Shaping a minibinder for Immunity protein 50

A tyrosine sits in a loop rich in proline and glycine on our target, Immunity protein 50 from Cohnella. That loop, a helical stretch and nearby strands form the site for a 76-residue helical minibinder. Every structure and binding effect described here is a computer prediction, with nothing measured.

Target sequence: MAFEWPGYDPPGYGDTRSLLAFMGDDLAGLHGARICNVYSAWDIQAERWCASSPVVFELEDFRLEIGFAGGLRIRLTIDEIQMSASIAGGWFAAAGVRRLPFEWRTDRSELAPYVGRFILGADFLEKNDGGQGILGICIRTDGGTLELVNVASAGGVAVGINPPGYDTAAIKRIIAI

Starting binder: MRRRARRIRFAFRVMNLALRLREEGAISEEEFERFLRFPPIYRPERRPERELFLRFLESGEDPDEDEFIREFLRLR

The two are predicted to dock like this:
Amino acid sequence: MAFEWPGYDPPGYGDTRSLLAFMGDDLAGLHGARICNVYSAWDIQAERWCASSPVVFELEDFRLEIGFAGGLRIRLTIDEIQMSASIAGGWFAAAGVRRLPFEWRTDRSELAPYVGRFILGADFLEKNDGGQGILGICIRTDGGTLELVNVASAGGVAVGINPPGYDTAAIKRIIAI
Amino acid sequence: MRRRARRIRFAFRVMNLALRLREEGAISEEEFERFLRFPPIYRPERRPERELFLRFLESGEDPDEDEFIREFLRLR
Repeated sequence: MAFEWPGYDPPGYGDTRSLLAFMGDDLAGLHGARICNVYSAWDIQAERWCASSPVVFELEDFRLEIGFAGGLRIRLTIDEIQMSASIAGGWFAAAGVRRLPFEWRTDRSELAPYVGRFILGADFLEKNDGGQGILGICIRTDGGTLELVNVASAGGVAVGINPPGYDTAAIKRIIAI
Repeated sequence: MRRRARRIRFAFRVMNLALRLREEGAISEEEFERFLRFPPIYRPERRPERELFLRFLESGEDPDEDEFIREFLRLR
């Protein structure tokens, strides 16, 4: 299941070759960009981070919004999330449709260390076991590598931030930046 | 917004719209493959697709990606 928000339902990429053929030079242009802030959605009622929330990187000129869709697809958008909107509704497909108050926050401990850092490179994490799909992205910075990985099973979405213990032998790293 | 940033933003918006249109059946698989094979901003040689992309990019801060895709598909 995925984080869903009225007015934000972008398509997902499942094939790194197609993505890089179309916009590889533009992705490379992110080299050297400073990460001014990093946002994730906080579920106010549950008092926890929304598991499927996109992670939003505020750069100097725009926001890069990275999330996942089911079927091992990565979502990459720029300035599509209206961060200043009042609490809309996040919802949980397995529990039905409901409106949950959430807020965008910058204090998630796994993300906060990357504020102020510069992007040095990025790799897509692709399945390397005969299947297709993009499991995640690694962003290399001058303060360390930030890994965003879809850790959900059964075609769902759950964003792992530097998650422990995933099977690296089944993953192919594809240079994007 | 700097010119390079505007280019990156427009490229993302065009690709994301093209993906959505294919998923909705509004453009064919063959039409979508044209974006993958002839990306307008990465070819050094002069091509109508590249000239079209640059014209839209220079038209303002938020070029119309839907109109761009419609004009792109009319090229031969």

The binder's first helix runs past target Y13, F22 and I78, while its second helix meets target S18 and F22. Each step makes two substitutions in the best design so far and is compared with it. Residues belong to the binder unless marked as the target's.

Q: Step 1 makes L19→V and F35→I. L19, in the first helix, rests against target P11 and Y13, and F35, in the second, against target F22. Is the pair harmful or helpful?

A: Very harmful, apparently: the prediction no longer places the binder reliably. Both replacements are smaller and branch near the backbone, so they may fall short of the target's rings. The starting design stays.

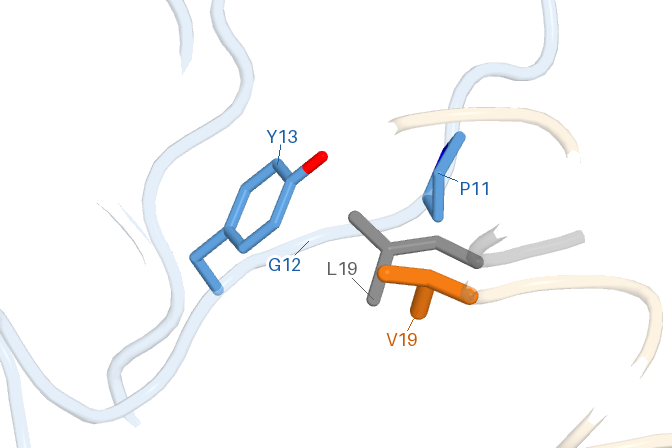
L19→V beside target P11, G12 and Y13, with the old side chain gray, the new one orange and the target blue. These views use one predicted model apiece and draw its polar contacts as dashes; the description keeps to bonds found in a majority of the models.

Q: Step 2 makes F12→T and N16→V in the first helix. F12 nestles among target M23, L27, L64, L76 and I78. N16 touches target P11 and hydrogen-bonds to target Y13 and the L76 backbone. Might this variant be expected to bind more poorly?

A: Yes, far poorer binding is expected, with no dependable placement. Threonine is probably too small for the hydrophobic patch, and valine's side chain cannot hydrogen-bond. Either loss could be responsible, and both substitutions are dropped.

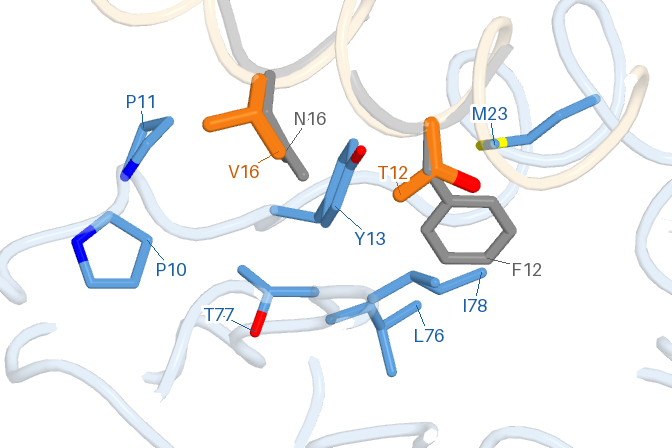
F12→T and N16→V, overlaid on the earlier pose, near target Y13, M23, L76 and I78.

Q: Step 3 makes F32→Y in the second helix and E67→A in the fourth. Neither original residue touches the target steadily. Is this harmful or helpful to the complex?

A: Helpful, by a large predicted margin. Y32 hydrogen-bonds to target S18, while A67 makes no steady contact. I8 gains target I78 and L36 gains target A21, though I8 loses target G29 and F12 loses target L64. The added hydroxyl is a plausible cause, but it is not tested alone. Both substitutions carry forward.

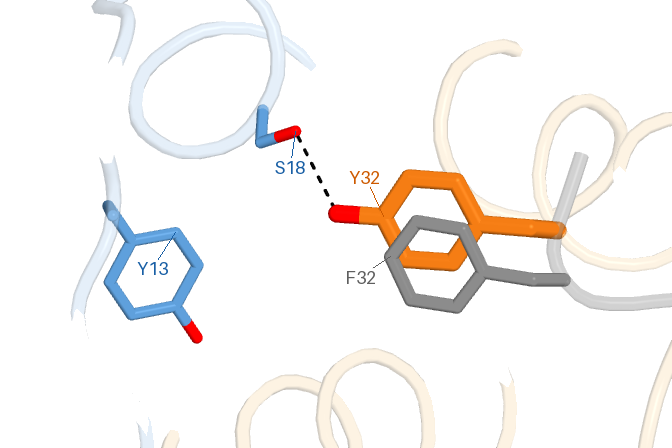
F32→Y with target Y13 and S18.

Q: Step 4 makes F35→L and Y42→H. F35 leans on target F22, and Y42, in a loop, on target D25. Are these harmful or helpful?

A: Harmful, apparently, as predicted binding weakens. Both new residues only graze their partners, and I8 and R20 lose packing against target I78 and P11 respectively. The smaller side chains probably leave gaps. Neither is kept.

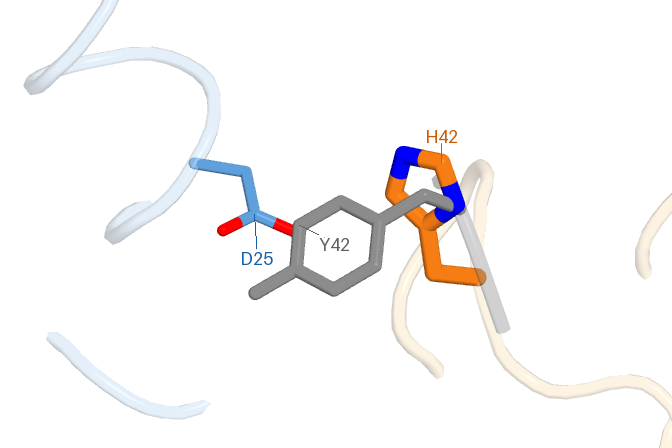
Y42→H beside target D25.

Q: Step 5 makes R7→K and L36→D. R7, in the first helix, brushes target D26, and L36, in the second, covers target S18 and A21. Should we expect poorer binding?

A: Yes, much poorer, and the model finds no convincing arrangement. Lysine preserves the charge, so suspicion falls more on aspartate, which is short, charged and a poor substitute for leucine's nonpolar surface. The pair is discarded.

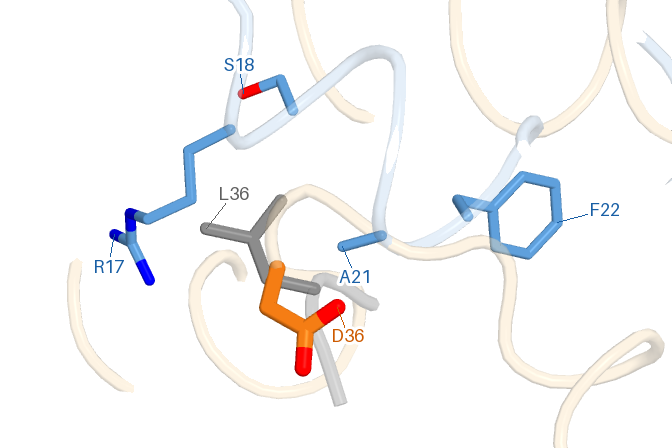
L36→D, overlaid on the earlier pose, with target R17, S18, A21 and F22.

Q: Step 6 makes L19→I and P40→N. L19 lies against target P11 and Y13, while the loop residue P40 just reaches target D25. Does this harm or help the complex?

A: It harms it, the model predicts. I19 keeps both partners and N40 forms a backbone-to-backbone hydrogen bond with target A21, but L36 loses its hold on that alanine. The contacts do not clearly explain the decline, though step 1 also put a beta-branched residue at position 19. Neither is kept.

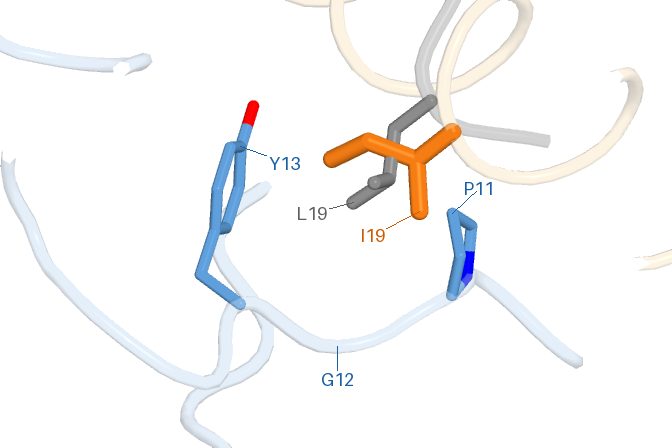
L19→I with target P11, G12 and Y13.

Q: Step 7 makes R7→F and M15→L in the first helix. R7 grazes target D26, and M15 sits against target Y13, F22 and M23. Harmful or helpful?

A: Harmful, going by the prediction. F7 has no steady partner. L15 adds target S18 and L19 to methionine's contacts, yet I8 loses target I78 and L36 loses target A21. A branched side chain here may nudge the binder out of position, or the missing positive charge may matter. Both are dropped.

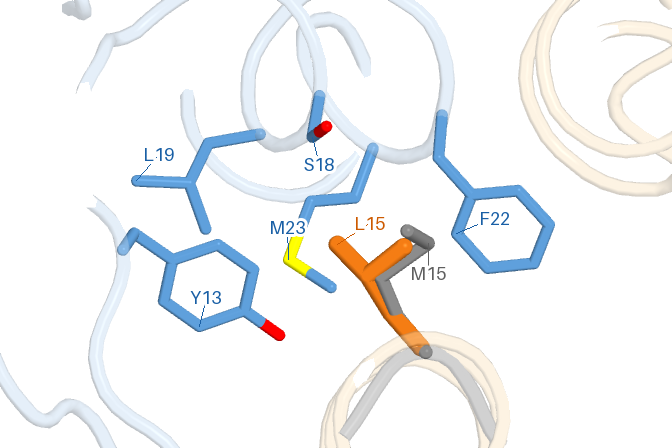
M15→L among target Y13, S18, L19, F22 and M23.

Q: Step 8 makes R9→E and P40→A. R9, in the first helix, lies on target I78 and forms a salt bridge with target D79. P40 skims target D25. Might this variant bind more poorly?

A: Yes, a large loss is predicted, and its position on the target becomes uncertain. Glutamate would likely be repelled by target D79, although the loop change may contribute. The best design so far stands.

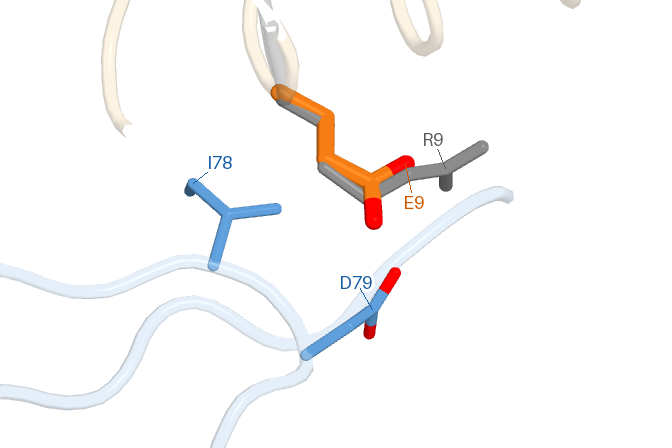
R9→E, overlaid on the earlier pose, beside target I78 and D79.

Q: Step 9 makes A11→Y and F35→Y. A11, in the first helix, lightly touches target F22, M23 and D26, and F35 rests on target F22. Is this harmful or helpful to the complex?

A: Very harmful in the model, which yields no trustworthy complex. Tyrosine probably cannot fit the space alanine occupies, and a hydroxyl at position 35 may lack a partner. Neither is kept.

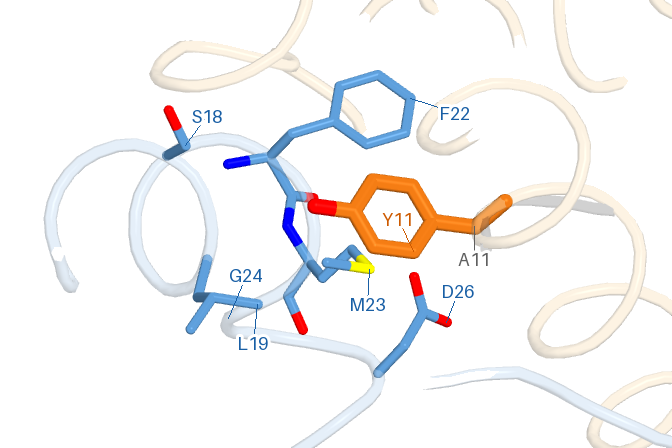
A11→Y, overlaid on the earlier pose, near target F22, M23 and D26.

Q: Step 10 makes F12→L and F38→I. F12 contacts target M23, L27, L76, T77 and I78, while F38, in a loop, brushes target A21. Are they harmful or helpful?

A: Harmful, apparently, with weaker binding predicted. L12 no longer reaches target L27, and I38 has no steady contact. Other contacts shuffle, with I8 trading target F62 for L30. Like threonine earlier, leucine may underfill the space at position 12. Both are dropped.

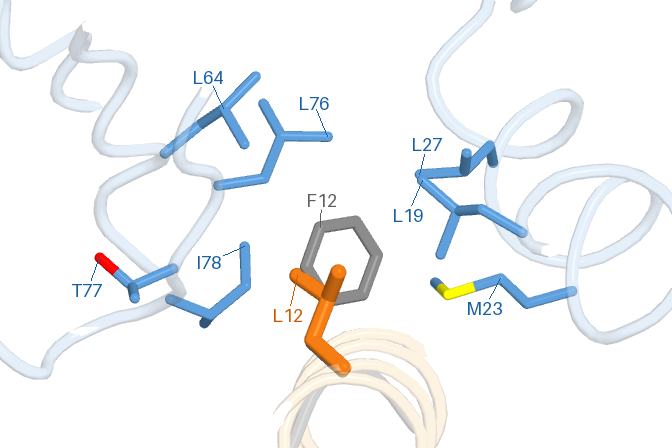
F12→L among target M23, L27, L76, T77 and I78.

Q: Step 11 makes I8→V and R9→H. I8, in the first helix, fits against target D26, F62 and I78, and R9 meets target I78 and D79. Would poorer binding be expected?

A: Yes, far poorer, with no reliable docking. Valine offers less hydrophobic surface, and histidine is shorter than arginine and mostly uncharged, so both may loosen this end of the helix. The pair is discarded.

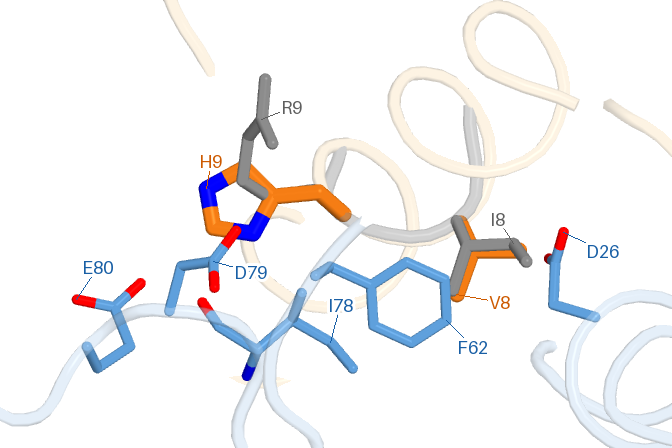
I8→V and R9→H, overlaid on the earlier pose, with target D26, F62, I78 and D79.

Q: Step 12 makes I8→N and M15→D. I8 touches target D26, F62 and I78, and M15 touches target Y13, F22 and M23. Is the complex harmed or helped?

A: Greatly harmed, according to the prediction, which cannot settle on a placement. Both substitutions put polar groups against largely hydrophobic surfaces, where shedding water is probably costly. Neither is kept.

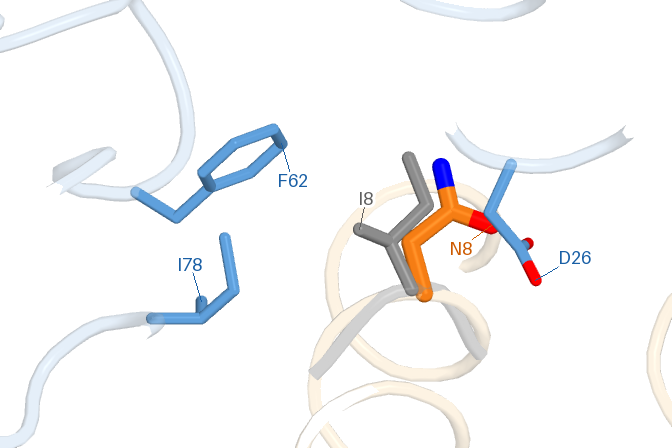
I8→N, overlaid on the earlier pose, with target D26, F62 and I78.

Q: Step 13 makes M15→G and P40→L. M15 lies against target Y13, F22 and M23, and P40 is just within reach of target D25. Is this harmful or helpful?

A: Helpful, apparently: predicted binding improves. The G15 backbone hydrogen-bonds to target Y13, while L40 has no steady contact. L19 gains target G12, Y32 gains target F22 and L36 gains target R17. Glycine may allow a closer approach than methionine, leucine or aspartate, though its effect cannot be separated from that of L40. Both carry forward.

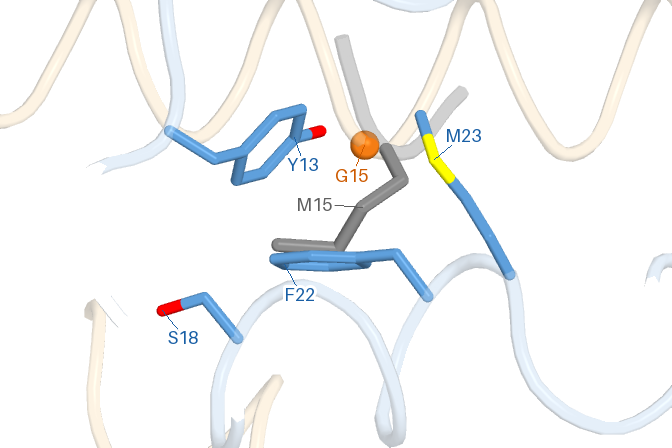
M15→G with target Y13, S18, F22 and M23.

Q: Step 14 makes L36→E and L75→R. L36 now spans target R17, S18, A21 and F22, while L75, in the fourth helix, has no steady partner. Might this variant be expected to bind more poorly?

A: Yes, poorer binding is expected. E36 forms a salt bridge with target R17 and hydrogen bonds with target S18, but it loses target A21 and F22 and sits near the like-charged target D15. E33 also loses its own bridge to target R17, and R75 makes no steady contact. As with aspartate, the acid seems a poor trade for nonpolar packing. Both are dropped.

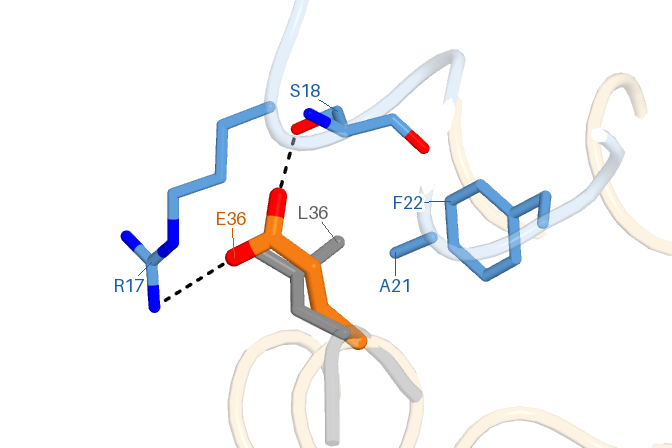
L36→E with target R17, S18, A21 and F22.

Q: Step 15 makes P48→A in the third helix and G60→P in a loop. Neither original residue contacts the target steadily. Is this harmful or helpful to the complex?

A: Neither; it is predicted to be roughly neutral. Both positions stay clear of the interface, which probably explains the result, although R9 regains its salt bridge with target D79. The pair is not adopted.

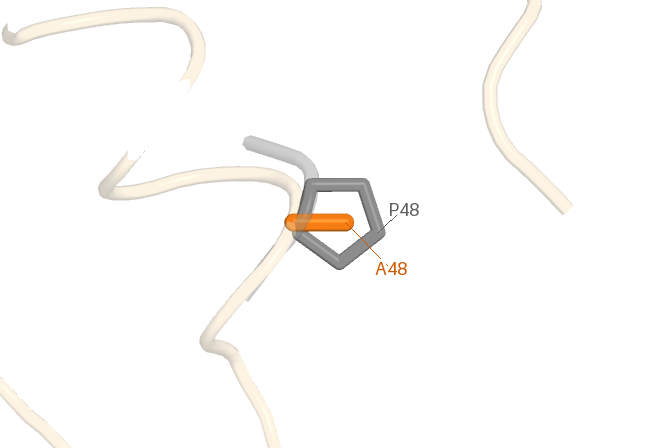
P48→A, with no target residue close enough to be drawn.

The best design overall comes from step 13 and carries M15→G, F32→Y, P40→L and E67→A. It has a confidently modelled interface and is predicted to bind far better than the start.

Final binder: MRRRARRIRFAFRVGNLALRLREEGAISEEEYERFLRFPLIYRPERRPERELFLRFLESGEDPDEDAFIREFLRLR

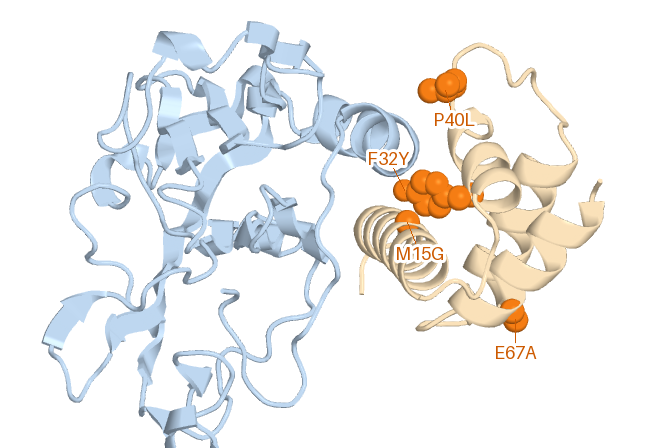
The final complex, with the target pale blue, the binder pale orange and side chains that differ from the start as orange spheres.

What does this target want? Because the substitutions come in pairs, each preference is an inference. Along the first helix, the predictions favor hydrophobic bulk at I8 and F12, facing target F62, I78 and M23, and very little bulk at A11 and G15. They favor N16 for hydrogen bonds to target Y13 and the L76 backbone, and leucine at 19 against the target's P11–Y13 loop. Arginines at 7, 9 and 13 suit the acidic target residues D26, D79 and E80.

On the second helix, the predictions favor Y32 for its hydrogen bond to target S18, F35 against target F22, and a nonpolar L36, with E33 pairing with target R17. They disfavor shrinking the hydrophobic anchors, crowding position 11, beta-branching at 19, and placing acids at 9, 15 or 36.